# A nanobody against a Lar family protein, mutation by mutation

The surface this nanobody covers is built mostly from strands, with adjoining loops and a short stretch of helix, and it mixes aromatic side chains with polar and charged ones. It belongs to a Lar family restriction alleviation protein from Acutalibacter, and the sequence used may be only one domain of that protein.

Target sequence: MVELKSCPFCGGKAVVKTSSNSVDHCGLFSQLHSVSCSKCGATTSKTYKSEFRRDIDGFHVIHDGYEEAATDWNRRATE

Starting nanobody: QVQLQESGGGLVQAGGSLRLSCAASGSSISNMWGGWYRQAPGKQRELLASINSDGNTYYADSVKDRFTISRDNAKNTVYLQINSLKPEDTAVYYCNSVRVRYSKLEGEYWGQGTQVTVSS

Every structure and outcome here is computed, and none has been checked by experiment. Residues are numbered sequentially along each chain, without an antibody numbering scheme. Each candidate is one mutation of the running best, which is initially the starting nanobody.

## 1. Ser103→Thr

What is the net effect on binding of Ser103→Thr in CDR3?

Result: A predicted net loss. Serine hydrogen-bonds to the target's His33 and Ser50 and lies against Asp64. Threonine touches more of the target and bonds to Asp64, but gives up both original hydrogen bonds, while the binder's Lys104 loses its salt bridge to target Glu67. The extra methyl group may crowd a snug polar site.

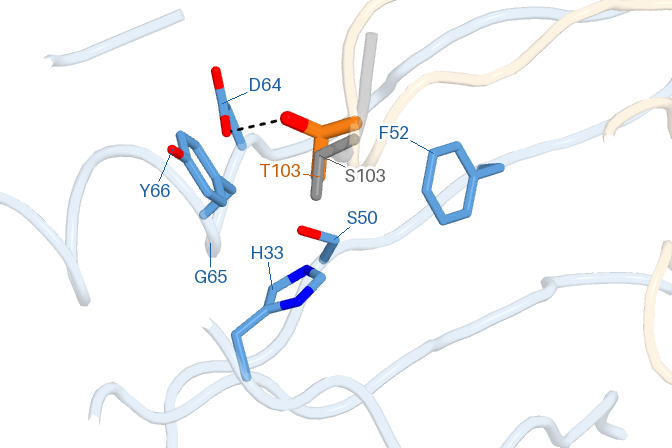
Ser103→Thr is shown near target His33, Ser50 and Asp64, with the old side chain gray, the new one orange and target residues blue. Dashes in these pictures mark polar contacts in a single prediction; the text goes by what most predictions agree on, which may be fewer bonds.

## 2. Trp33→Asp

Would ordering Trp33→Asp, in CDR1, give me a better binder?

Result: No, a worse one is predicted. Tryptophan rests against the target's Phe29, Gln31, Phe52 and Phe59, and its backbone bonds to Arg54. The aspartate variant cannot be placed reliably, so its contacts are unknown, but a small charged group is probably ill suited to this aromatic patch.

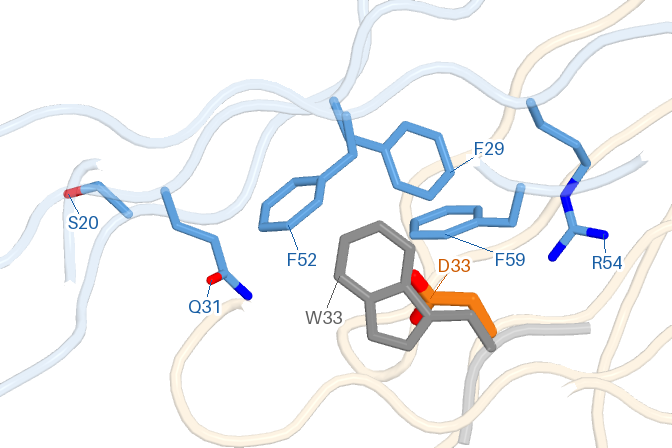
Trp33→Asp is shown with target Phe29, Gln31, Phe52, Arg54 and Phe59.

## 3. Asn56→His

Is Asn56→His in CDR2 positive, negative or null for affinity?

Result: Null, most likely, by prediction. Asparagine only grazes the target's Asn21, Ser22, Val23 and Phe29. Histidine adds a hydrogen bond to the Asn21 backbone, but at the rim of an interface such a bond may be worth little more than one to water.

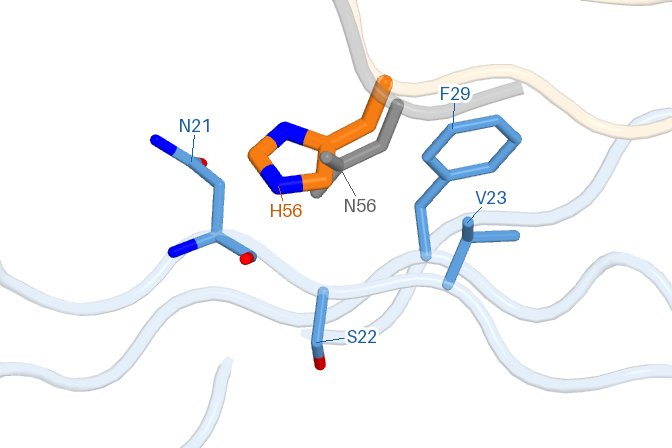
Asn56→His is shown with target Asn21, Ser22, Val23 and Phe29.

## 4. Tyr102→Met

True or false: would Tyr102→Met in CDR3 outperform the running best?

Result: True, it is predicted to bind better. Both side chains lie against the target's Met1 and Tyr66, so the contacts do not explain the gain. A flexible chain may simply settle there more easily than a rigid ring. Met102 joins the running best.

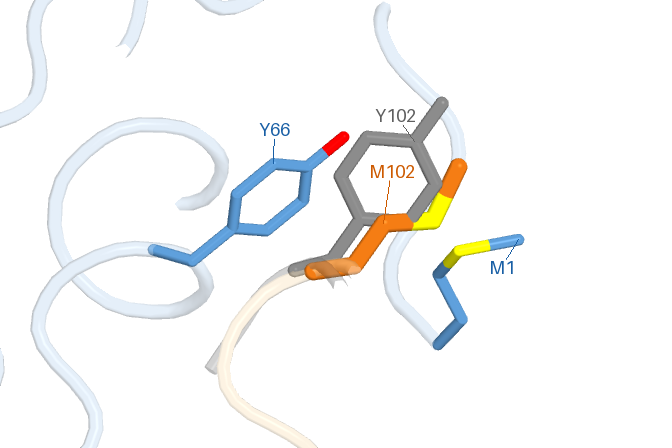
Tyr102→Met is shown with target Met1 and Tyr66.

## 5. Tyr58→Met

How does binding change with Tyr58→Met in CDR2?

Result: The prediction is a net loss. Tyrosine covers the target's Cys26, Gly27 and Phe29. Methionine keeps Cys26 but shifts to Val23 and His25, and the binder's Arg45 loses a hydrogen bond to the backbone of target Ile56. Leaving Phe29 may be part of the cost.

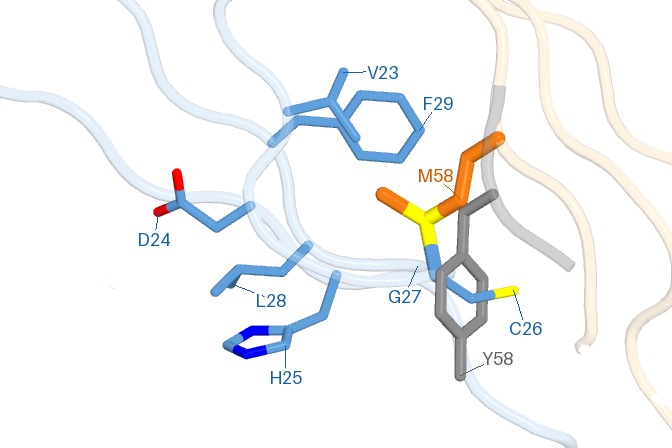
Tyr58→Met is shown with target Val23, His25, Cys26, Gly27 and Phe29.

## 6. Tyr58→Pro

Would I get a better binder by ordering Tyr58→Pro?

Result: No, an equivalent one is expected. Proline leaves the target's Cys26 and Gly27, reaches Val23 and, unlike methionine, stays on Phe29. Elsewhere, binder Trp33 trades target Phe29 for Gln31, Gly34 loses its backbone bond to target Arg54, and Tyr37 leaves target Ile56. These shifts do not readily explain a tie. Tyr58 stays.

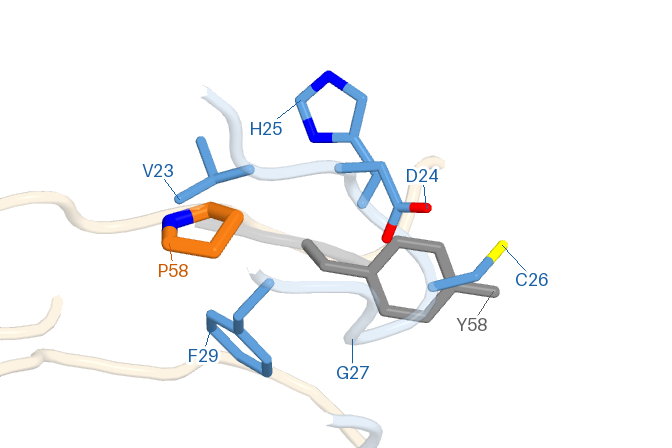
Tyr58→Pro is shown with target Val23, Cys26, Gly27 and Phe29.

## 7. Ser103→Thr

With Met102 in place, does Ser103→Thr rate as positive, negative or null for affinity?

Result: Strongly negative in the prediction. Serine still bonds to the target's His33 and Ser50, whereas the threonine variant yields no trustworthy arrangement to inspect. Changing the neighboring residue does not rescue this mutation.

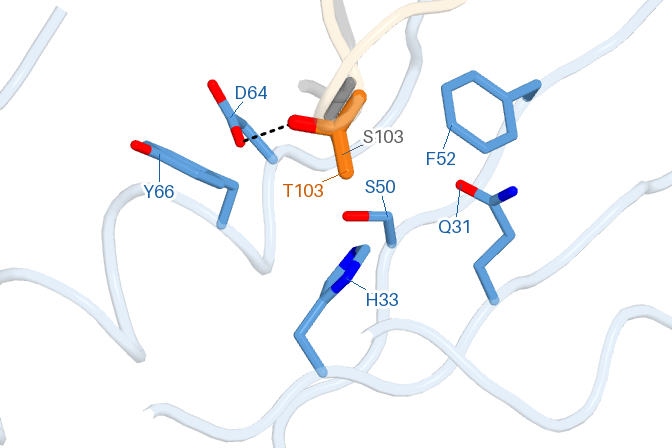
Ser103→Thr is shown with target His33, Ser50, Phe52 and Asp64.

## 8. Ser103→Tyr

True or false: would Ser103→Tyr beat the running best?

Result: False, it is predicted to underperform. Tyrosine lies against the target's Met1, Val16, His33 and Tyr66 without serine's hydrogen bonds. Binder Lys104 and Glu108 gain some packing, but Val100 leaves target Phe52, Met102 leaves target Tyr66, and the salt bridge from Lys104 to target Glu67 breaks. The ring seems to unsettle the surrounding loop.

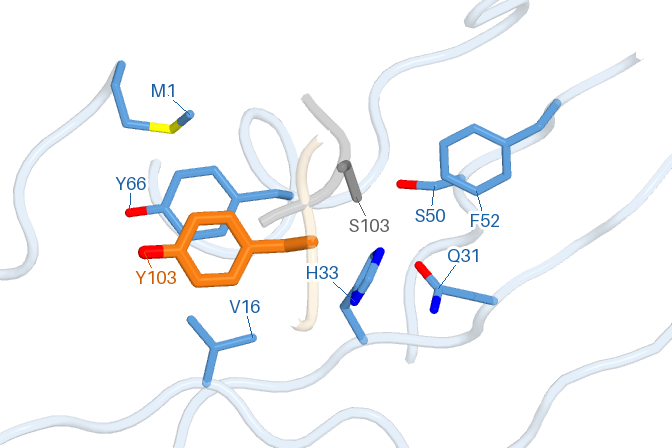
Ser103→Tyr is shown with target Met1, Val16, His33, Ser50 and Tyr66.

## 9. Asn52→Tyr

What is the net effect on binding of Asn52→Tyr in CDR2?

Result: A large predicted gain. Asparagine rests only on the target's Phe29, while tyrosine spans Phe29 and Val23. Binder Ser50 and Tyr58 withdraw from Phe29, Asn56 settles on target Val23, and Glu108 adds packing on target Phe59. A broad ring probably covers this hydrophobic spot better than a small amide can. The running best now carries Tyr52 and Met102.

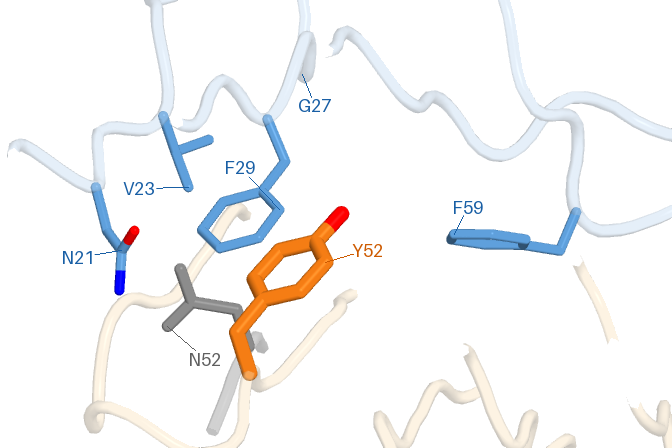
Asn52→Tyr is shown with target Val23, Gly27 and Phe29.

## 10. Trp33→Phe

Would ordering Trp33→Phe improve on what I have now?

Result: No, it is modelled as a worse binder. Phenylalanine keeps the target's Phe29 and Phe59 and the backbone bond to Arg54, but misses Phe52. Binder Leu105 also comes off target Phe59. Being aromatic is apparently not enough without tryptophan's reach.

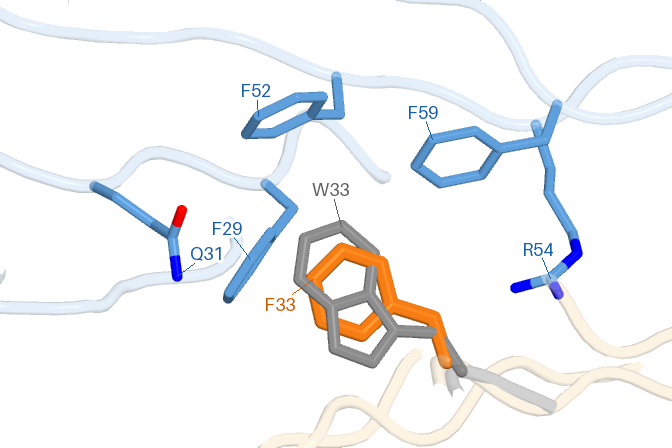
Trp33→Phe is shown with target Phe29, Phe52, Arg54 and Phe59.

## 11. Asn56→Pro

Is Asn56→Pro positive, negative or null for affinity?

Result: Most likely null, as computed. Asparagine's contact with the target's Val23 gives way to a proline contact with Asn21. Together with the histidine result, this suggests a tolerant position that contributes little.

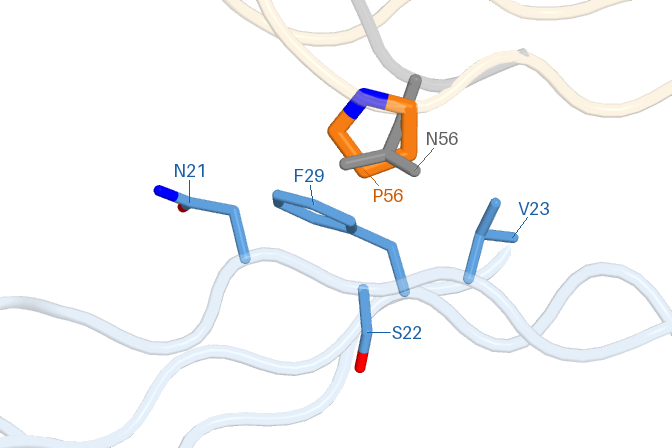
Asn56→Pro is shown with target Asn21, Ser22 and Val23.

## 12. Val98→Leu

True or false: would Val98→Leu in CDR3 outperform the running best?

Result: False, it is predicted to fall far short. Valine sits on the target's Phe59, and leucine reaches Arg54 as well. Meanwhile, binder Trp33 loses its backbone bond to that arginine, and framework Tyr37 stops packing against it and target Ile56. The longer side chain probably intrudes on a closely fitted network.

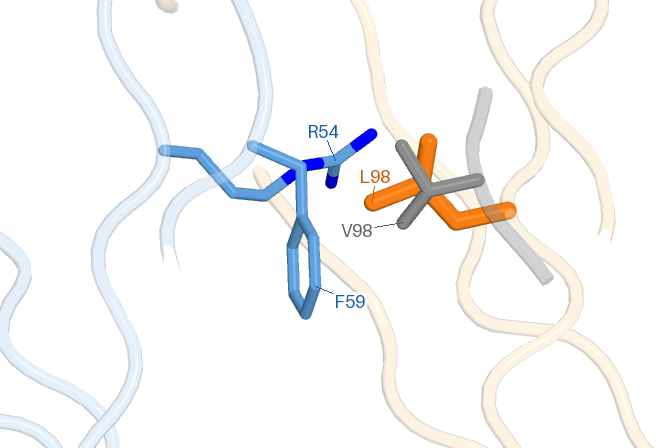
Val98→Leu is shown with target Arg54 and Phe59.

## 13. Tyr52→Leu

What does Tyr52→Leu do to binding overall?

Result: A net loss is predicted. Leucine keeps the target's Phe29 but exchanges Val23 for Asn21, and binder Asn56 also leaves Val23. Binder Ser50 returns to Phe29, and binder Asp54 and Asn56 bond to the Asn21 backbone, without making up the difference. Neither leucine nor asparagine at position 52 reaches Val23, which may explain tyrosine's advantage.

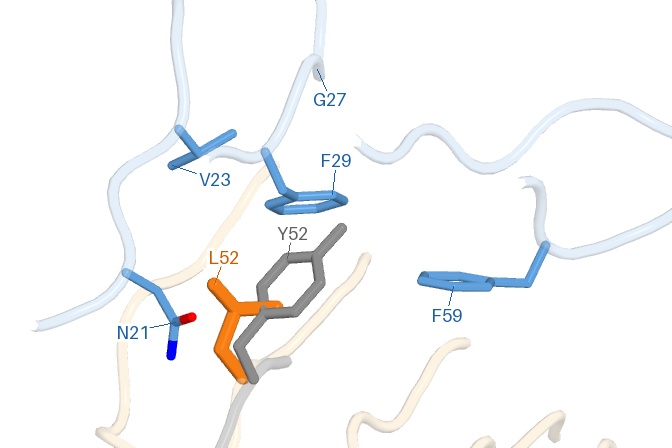
Tyr52→Leu is shown with target Asn21, Val23 and Phe29.

## 14. Ser103→Trp

Would an order for Ser103→Trp bring me a better binder?

Result: No, a much worse one is expected. Serine bonds to the target's His33 and Ser50 and now nestles against both Phe52 and Asp64. Tryptophan loses those bonds and lies across Val16, Thr18, His33 and Tyr66 instead, presumably because it cannot fit where serine sits.

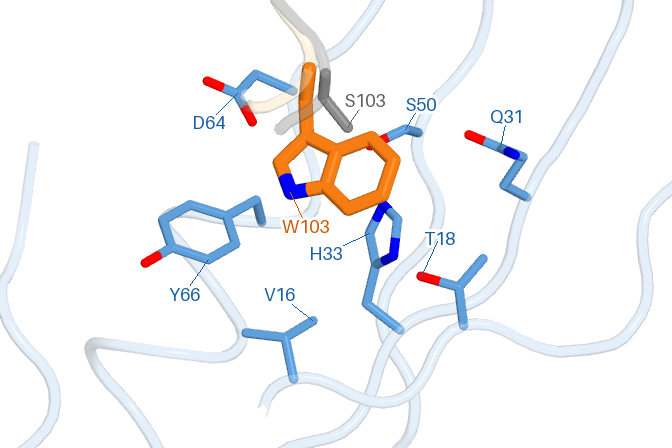
Ser103→Trp is shown with target Val16, Thr18, His33, Ser50 and Tyr66.

## 15. Met102→Arg

Does Met102→Arg rate as positive, negative or null for affinity?

Result: The prediction is null. Arginine preserves the packing on the target's Met1 and Tyr66 and adds a salt bridge to Glu3, while binder Lys104 also touches Met1. Its long, flexible stem may stand in for methionine, with water weakening the new charge pair. Met102 stays.

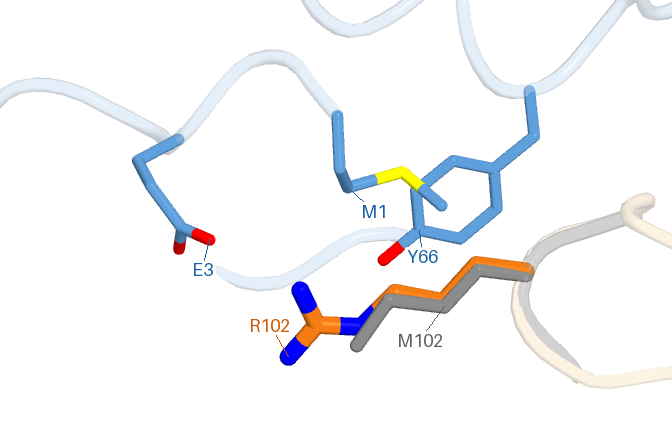
Met102→Arg is shown with target Met1, Glu3 and Tyr66.

## 16. Trp33→Met

True or false: would Trp33→Met bind better than the running best?

Result: False, weaker binding is predicted. Like phenylalanine, methionine holds the target's Phe29, Phe59 and Arg54 but misses Phe52. Binder Tyr52 gains a bond to the backbone of target Gly27, yet binder Asp54 loses its bond to target Asn21, and Leu105 and Glu108 stop packing on target Phe59. Again the patch seems to need a larger side chain.

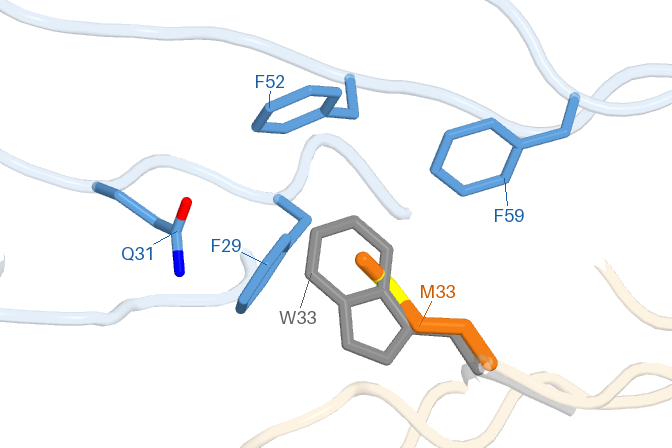
Trp33→Met is shown with target Phe29, Phe52 and Phe59.

## 17. Ser103→Tyr

With Tyr52 in place, what is the net effect on binding of Ser103→Tyr?

Result: A large predicted loss. Tyrosine trades serine's hydrogen bonds for packing on the target's Val16, Thr18, His33 and Tyr66. Binder Tyr52 gains target Phe59 and Leu105 gains target Val61, but Val100 leaves target Phe52 and Phe59, and Met102 leaves target Tyr66. The bulk probably pushes CDR3 out of its seat.

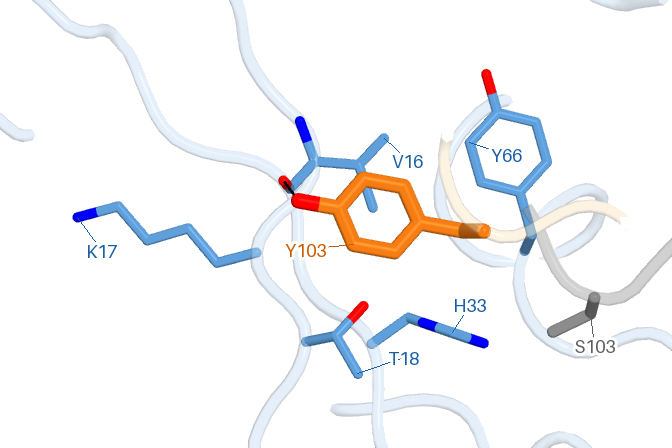
Ser103→Tyr is shown with target Val16, Thr18, His33 and Tyr66, with the old binder laid onto the new pose.

## What does this target want from a binder?

The best design overall is Asn52→Tyr + Tyr102→Met. It is predicted to bind far better than the starting nanobody, and its modelled interface is moderately confident.

Final sequence: QVQLQESGGGLVQAGGSLRLSCAASGSSISNMWGGWYRQAPGKQRELLASIYSDGNTYYADSVKDRFTISRDNAKNTVYLQINSLKPEDTAVYYCNSVRVRMSKLEGEYWGQGTQVTVSS

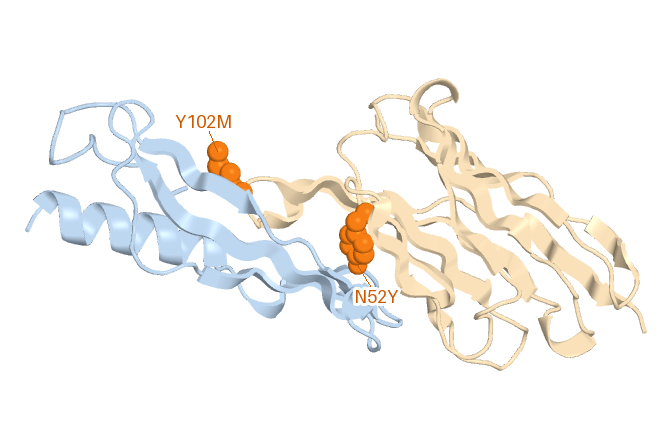
The whole final complex is shown with the target pale blue, the binder pale orange and the side chains that differ from the start as orange spheres.

The predictions favor broad aromatic side chains over the target's hydrophobic strand residues. Binder Trp33 spans Phe29, Phe52 and Phe59, and binder Tyr52 bridges Val23 and Phe29. Every smaller replacement tried at either position is predicted to weaken binding.

In CDR3, they favor a close fit. Compact Val98 sits on target Phe59, and little Ser103 hydrogen-bonds to target His33 and Ser50. Position 102 does best with a long, flexible chain, methionine or arginine, against target Met1 and Tyr66.

Around these, target Arg54 is held by the binder's Trp33, Gly34, Tyr37, Leu47, Ser50 and Asn96, and binder Lys104 pairs with target Asp64 and Glu67. These contacts look worth preserving, though most are not tested directly. Binder position 56 tolerates histidine or proline, and position 58 accepts proline but fares worse with methionine.

The predictions argue against enlarging Val98 or Ser103, shrinking Trp33 or Tyr52, and counting on an extra polar contact at the rim to improve affinity.